A nanobody against acylphosphatase

The nanobody covers a patch of acylphosphatase made up of one face of a helix, the neighboring beta strand and the loop that follows that strand. Nothing described here has been made or assayed, and all structures and effects on binding are computed.

Target sequence: MAVPSVKDSMVRARIVVRGVVQGVFFRASMREEARRLGLSGWVRNLPDGESVEAVVEGEGEAVERLICWALRGPPAARVKELRVELKPYRGEFRGFEIRY

Starting nanobody: QVQLQESGGGLVQAGGSLRLSCAASERLDDSYSMGWFRQGPGKEREFAAAIGGGIRILYYADSVKGRFTISRDNDKNTVYLQMNSLKPDDTAVYYCAAGENSSLLRVARPSGYDYWGQGTQVTVSS

Here is the predicted structure of the unmutated complex.
Amino acid sequence: MAVPSVKDSMVRARIVVRGVVQGVFFRASMREEARRLGLSGWVRNLPDGESVEAVVEGEGEAVERLICWALRGPPAARVKELRVELKPYRGEFRGFEIRY
Amino acid sequence: QVQLQESGGGLVQAGGSLRLSCAASERLDDSYSMGWFRQGPGKEREFAAAIGGGIRILYYADSVKGRFTISRDNDKNTVYLQMNSLKPDDTAVYYCAAGENSSLLRVARPSGYDYWGQGTQVTVSS
């Protein structure tokens, strides 16, 4: 019996969320959601005052759930656009961190 | 049946820009993603960019990041691919595609799309 390959479902994505997303607990909420989904990577505010950037690795379905969550964000967030760049999986991260 | 018609291809020098258009024969609701794939000489068809569920989620392949921008005009049932800083390796037939309920796992795969255009040739000379 063949065991399904984890590599076939593992993805890496760079996600940029634009809108009213800084100063609304977006980074902290994303860390909590990413941890609940078993995802690794990081999230930070961008200097433009209106964007949050994340790099995320994990199961494709879990990354997709995080993206769906990020379209809404925490209650005070107002997301205008979400950009996803698909990248080769690297297995680079342990856990999910806020970067400054 | 939805029909997709690409336009805007052509010959351009390296470093130049082109804008591709893909018009749909009827309005596709927000459950559809629309995307661009490309196939270079002797290569497999590969994902370039897609715009999902309405106009708020933009997906890009790593190979085109920062150079290509996808957008959608709901009033015209048209998706666009703005291609800047073109390289000879971008030479390909570019295909427009549309698929219902496309997800991250499906948006970058041809099997995630139900409708395909005929393709438009983009040739980038050095």

Residues are numbered sequentially along each chain, not by an antibody numbering scheme. At the start, the binder's CDR2 and the framework after it run alongside the target strand, forming backbone hydrogen bonds with target L82, V84 and L86. Binder L104 and L105, in CDR3, rest on the target helix. Every mutation is in the binder, and each mutant is built from and compared with the incumbent, the best design up to that point.

What does I57V, in CDR2, do to binding?

Prediction: The mutation is predicted to be neutral, and the starting design remains the incumbent. Valine is one carbon smaller than isoleucine but still reaches target L71, and binder L104 gains a backbone hydrogen bond to target E64. Either branched, nonpolar side chain appears to suit this spot.

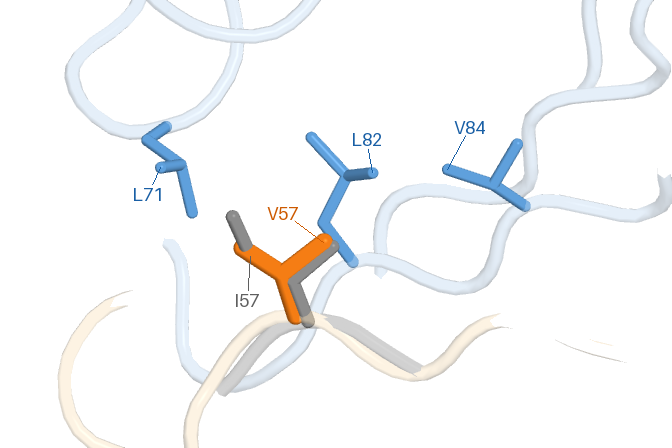
I57V near target L71, L82 and V84, with the old side chain in gray, the new one in orange and target residues in blue. In every panel, a dashed line is a polar contact in that particular model; the discussion ignores those that don't recur across predictions.

How does R56Y, also in CDR2, fare?

Prediction: This mutant is predicted to bind more weakly and is set aside. Tyrosine keeps the backbone pairing with target L82 but lacks arginine's hydrogen bond to the backbone of target V79. Farther along, binder D62 loses its backbone bond with target L86. The ring may disturb the paired strands, though these contacts do not settle the cause.

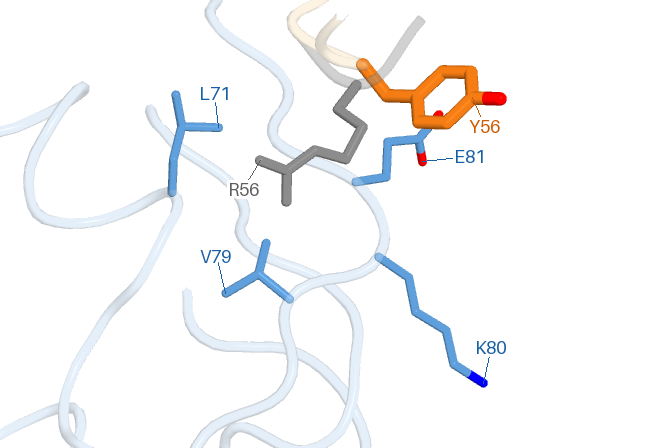
R56Y with target L71, V79, K80 and E81.

What follows from L104N in CDR3?

Prediction: Predicted binding is unchanged, so the incumbent stays. Leucine lies against target V63, E64 and I67, whereas the polar asparagine only grazes E64, I67 and C68. New contacts from binder R56, D62 and L105, to target E81, P88 and E64 respectively, may make up the difference.

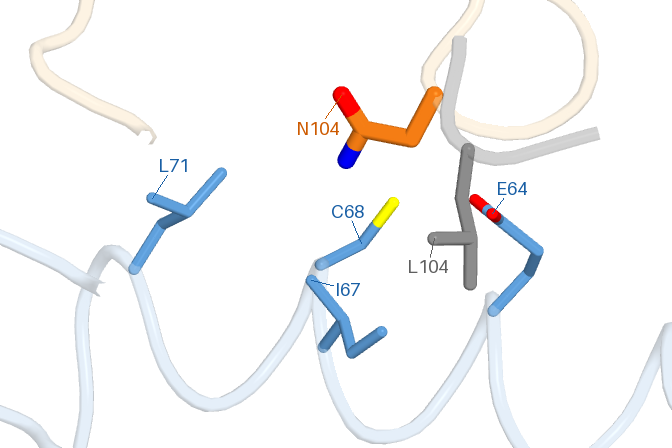
L104N with target E64, I67, C68 and L71, the old binder superimposed on the new pose.

What is the effect of R56P in CDR2?

Prediction: The mutation is computed to be favorable, and this mutant becomes the incumbent. Proline keeps the backbone pairing with target L82 and gives up the hydrogen bond to target V79, so that bond is evidently dispensable. No new contact explains the gain. Because proline's ring restricts the backbone, it may hold CDR2 in a shape suited to pairing with the target strand.

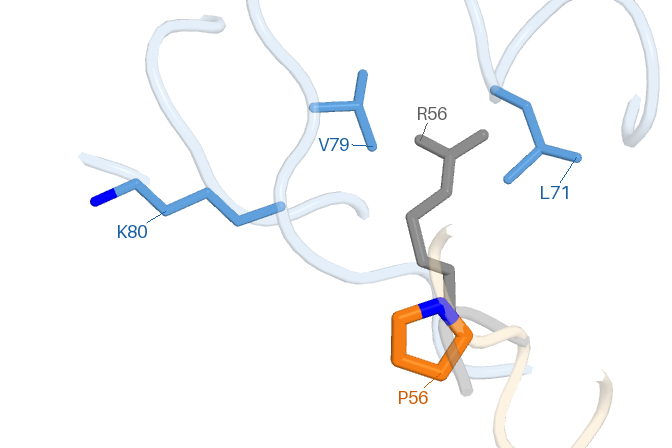
R56P with target L71, V79 and K80.

How does the neighboring CDR2 position respond to I55L?

Prediction: Predicted binding is reduced, and I55 is retained. Isoleucine sits against target V79, while leucine only brushes L71, V79 and K80. The two are equal in size, so shape is the likely difference: a branch next to the backbone may meet V79 better.

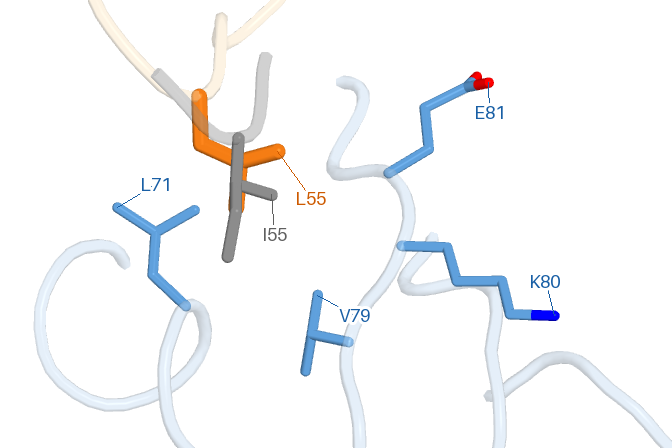
I55L with target L71, V79, K80 and E81.

What happens when L58Y in CDR2 is combined with S102A in CDR3?

Prediction: The pair is predicted to be deleterious and is dropped. Tyrosine preserves leucine's backbone bonds with target L82 and V84 and its contact with E81, and adds contact with R83. Binder residue 102 makes no lasting target contact in either form. The contacts do not explain the decline, and neither mutation can be singled out.

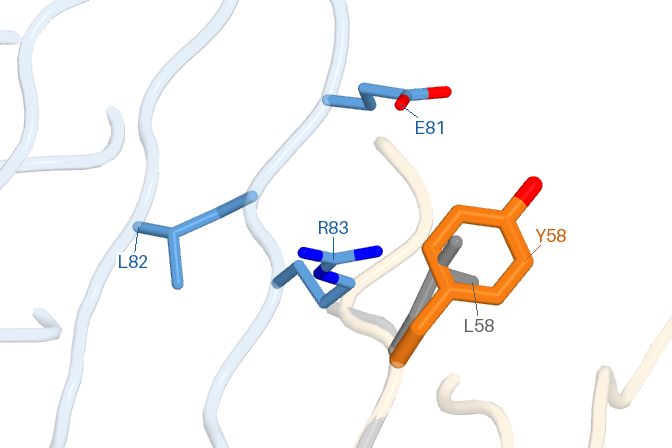
L58Y with target E81, L82 and R83.

What does A108I, in CDR3, change?

Prediction: The mutation is predicted to boost binding, and it joins R56P in the incumbent. Alanine hardly reaches target L86, but isoleucine settles against it, plausibly burying more of that nonpolar side chain. On the helix, binder S103 gains contact with target E64, and binder L105 with target E61.

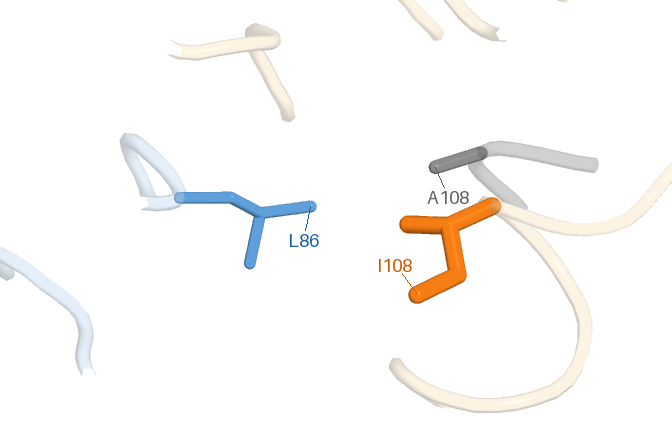
A108I with target L86.

How do the CDR3 mutations L105F and R109L fare together?

Prediction: Together they are computed to be unfavorable, and neither is kept. Phenylalanine retains leucine's contacts with target G60 and E61 and extends to V6, K7 and E64. Binder R109 has no steady partner, and its replacement just skims target V3. Meanwhile binder F47 loses contact with target L86, and binder S103 loses its hydrogen bond and packing with target E64. These losses may outweigh the wider reach, though the two mutations cannot be separated.

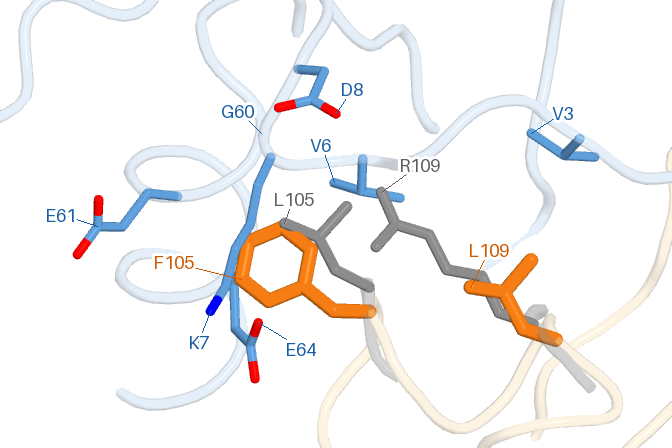
L105F and R109L with target V3, V6, K7, D8, G60, E61 and E64.

What comes of the charge reversal E100R in CDR3?

Prediction: No change in binding is predicted, and the incumbent keeps E100. Neither side chain makes a persistent contact with the target, which probably explains why the sign of the charge matters so little.

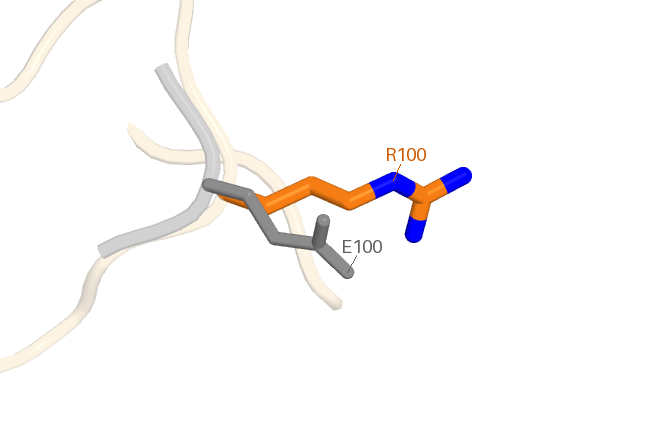
E100R, with no target residue close enough to be drawn.

What does P56T do in CDR2?

Prediction: The mutant is predicted to bind much more weakly, so proline stays. Threonine keeps the backbone bond with target L82, and the only contact lost is between binder I55 and target K80, which seems too little for so large a drop. With proline ahead of arginine, tyrosine and threonine alike, backbone restraint is a reasonable explanation.

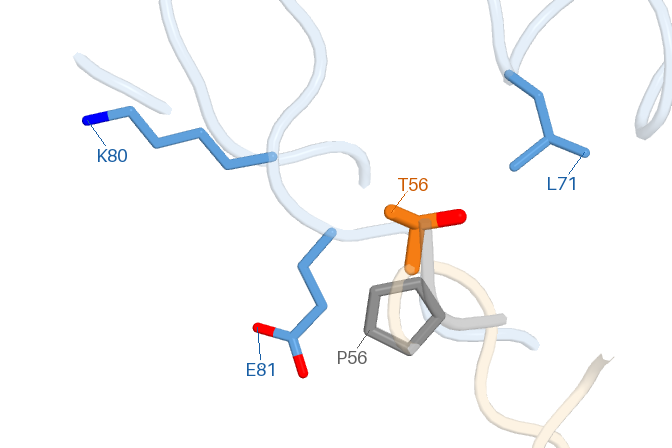
P56T with target L71, K80 and E81.

What is the result of pairing I108F with P110W in CDR3?

Prediction: This combination is predicted to diminish binding and is not carried forward. Phenylalanine touches target V84 as well as L86, while binder residue 110 has no stable target contact before or after. Target L86 loses its packing with binder F47 and its backbone bond with binder Y60, and binder I55 leaves target K80. Target E85 gains a salt bridge with binder K65 but also comes near the like-charged binder D62. The ring at 108 may crowd L86, or the loss of proline may reshape CDR3.

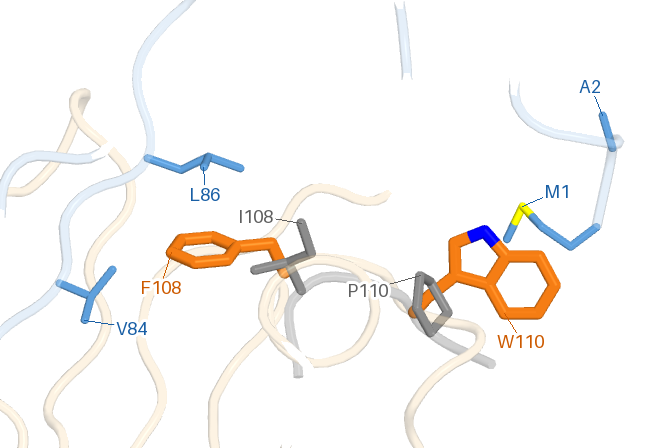
I108F and P110W with target M1, A2, V84 and L86.

How does I57W in CDR2 fare alongside P110F in CDR3?

Prediction: Predicted binding is sharply reduced, and the incumbent stands. Binder I57 nestles against target L71 and L82, and binder P110 has no regular partner. The mutant cannot be placed reliably on the target, so its contacts are unknown. Tryptophan may be too large for a site that accepts isoleucine or valine, but P110F could also be responsible.

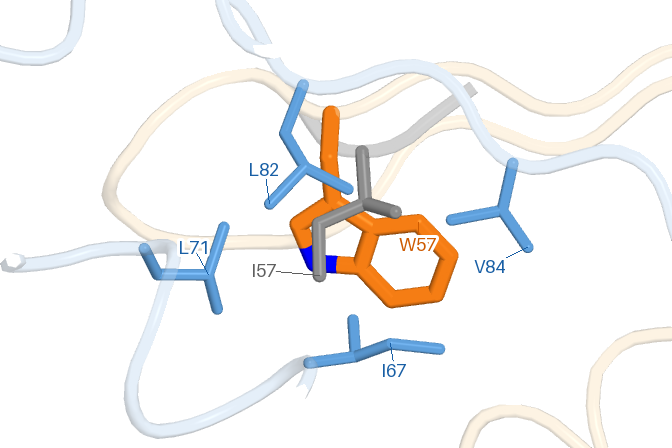
I57W with target I67, L71, L82 and V84.

What do L104E and I108Y do together in CDR3?

Prediction: They are computed to be strongly unfavorable and are discarded. Glutamate loses leucine's contact with target I67 and stays against target E64, where like charges could repel. Tyrosine keeps contact with target L86 and hydrogen bonds to the backbone of V84 and L86. However, the binder shifts, and L86 loses its packing with binder F47 and its backbone bonds with binder Y60 and D62. Target E85 again pairs with binder K65 and lies near binder D62. Tyrosine may compete with the strand pairing, although either mutation could drive the decline.

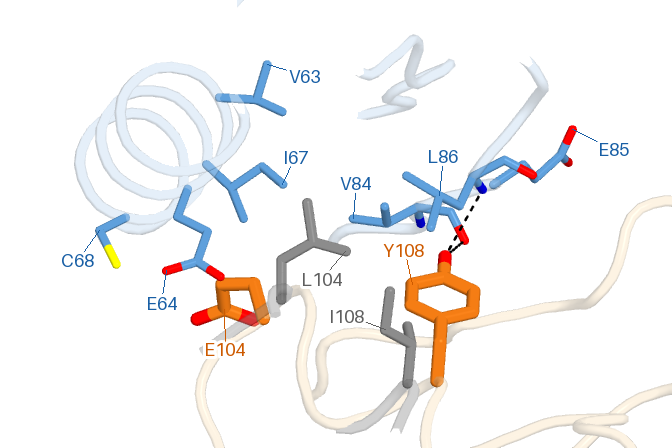
L104E and I108Y with target V63, E64, I67, C68, V84, E85 and L86.

What is the effect of L58T in CDR2 together with S103G in CDR3?

Prediction: Predicted binding is improved, and both mutations enter the incumbent. Threonine gives up leucine's contact with target E81 but keeps the backbone bonds with L82 and V84. Glycine loses serine's hydrogen bond to target E64 and only grazes that residue. Binder I57 gains contact with target V84, while binder I55 loses target K80. Threonine's preference for beta strands may help, as may glycine's freedom to bend CDR3, but neither is tested alone.

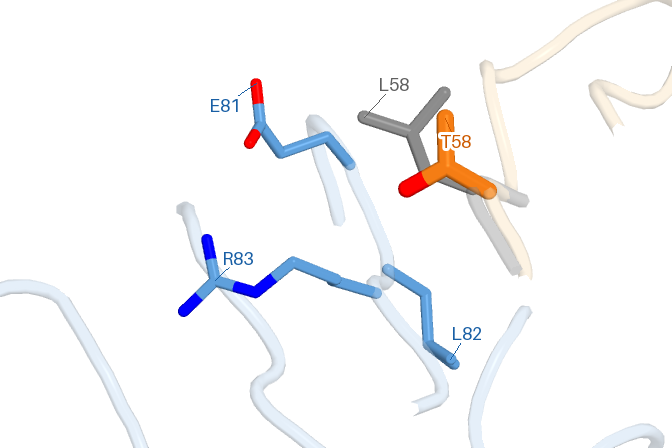
L58T with target E81, L82 and R83.

How does R106K, in CDR3, compare?

Prediction: Its predicted effect is neutral, so R106 remains. Both side chains are positively charged and make only glancing contact with target E64, leaving little for the exchange to alter.

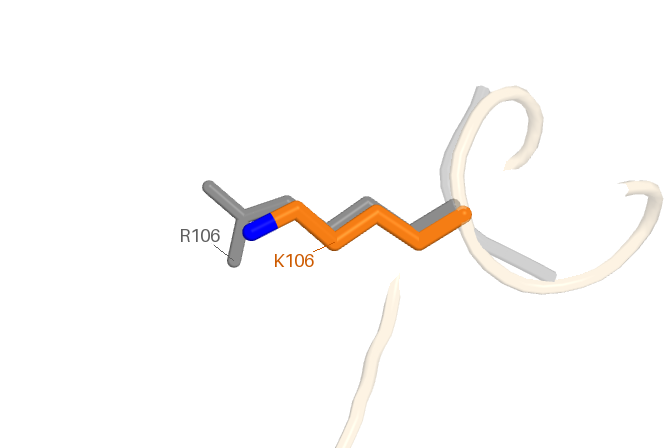
R106K, with no target residue close enough to be drawn.

What does I55V do in CDR2?

Prediction: Binding is computed to stay about the same, and the incumbent is kept. Valine rests against target V79 as isoleucine does. Both branch next to the backbone, unlike leucine, which supports the inference that shape matters more than size here.

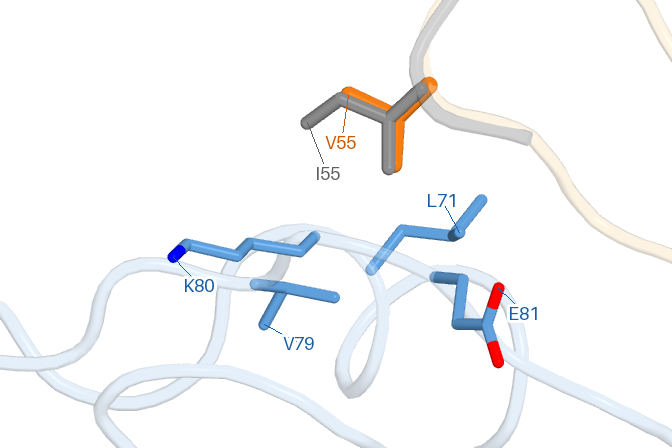
I55V with target L71, V79, K80 and E81.

The best design overall carries R56P, L58T, S103G and A108I. It is predicted to bind far more tightly than the starting nanobody, and its interface is modelled with confidence.

Final nanobody: QVQLQESGGGLVQAGGSLRLSCAASERLDDSYSMGWFRQGPGKEREFAAAIGGGIPITYYADSVKGRFTISRDNDKNTVYLQMNSLKPDDTAVYYCAAGENSGLLRVIRPSGYDYWGQGTQVTVSS

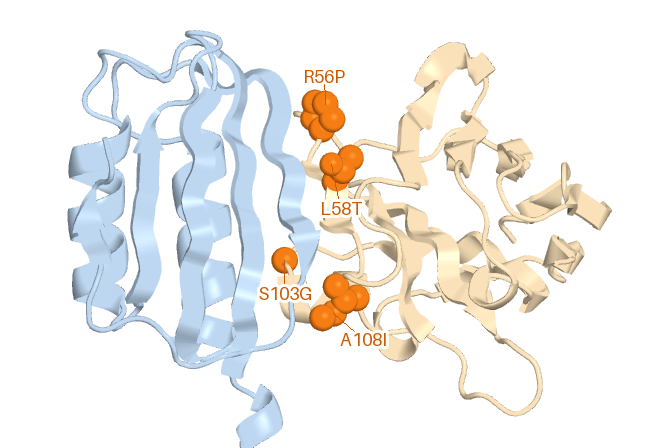
The final complex, with the target in pale blue, the binder in pale orange and the side chains that differ from the start as orange spheres.

Against this target, the predictions favor an intact run of backbone hydrogen bonds from binder positions 56, 58, 60 and 62 to target L82, V84 and L86. Proline is preferred at binder position 56, and threonine at 58 does well when accompanied by glycine at 103. Binder positions 55 and 57 suit isoleucine or valine, with 55 facing target V79 and 57 facing target L71 and the adjacent strand. Target L86 is best covered by binder F47 together with isoleucine at 108. Binder L104 and L105 cover the helix from target G60 to I67, although 104 tolerates asparagine. The substitutions tried at binder positions 100 and 106 make little predicted difference.

The predictions disfavor leucine at binder position 55, tyrosine or threonine at 56, and changes that pull binder F47 or the paired backbone away from target L86. Every mutant that introduces an aromatic ring is predicted to bind more weakly, even where the ring adds contacts. Most of those rings arrive with a second mutation, as does the glutamate at 104 beside target E64, so these are grounds for caution rather than rules for individual positions.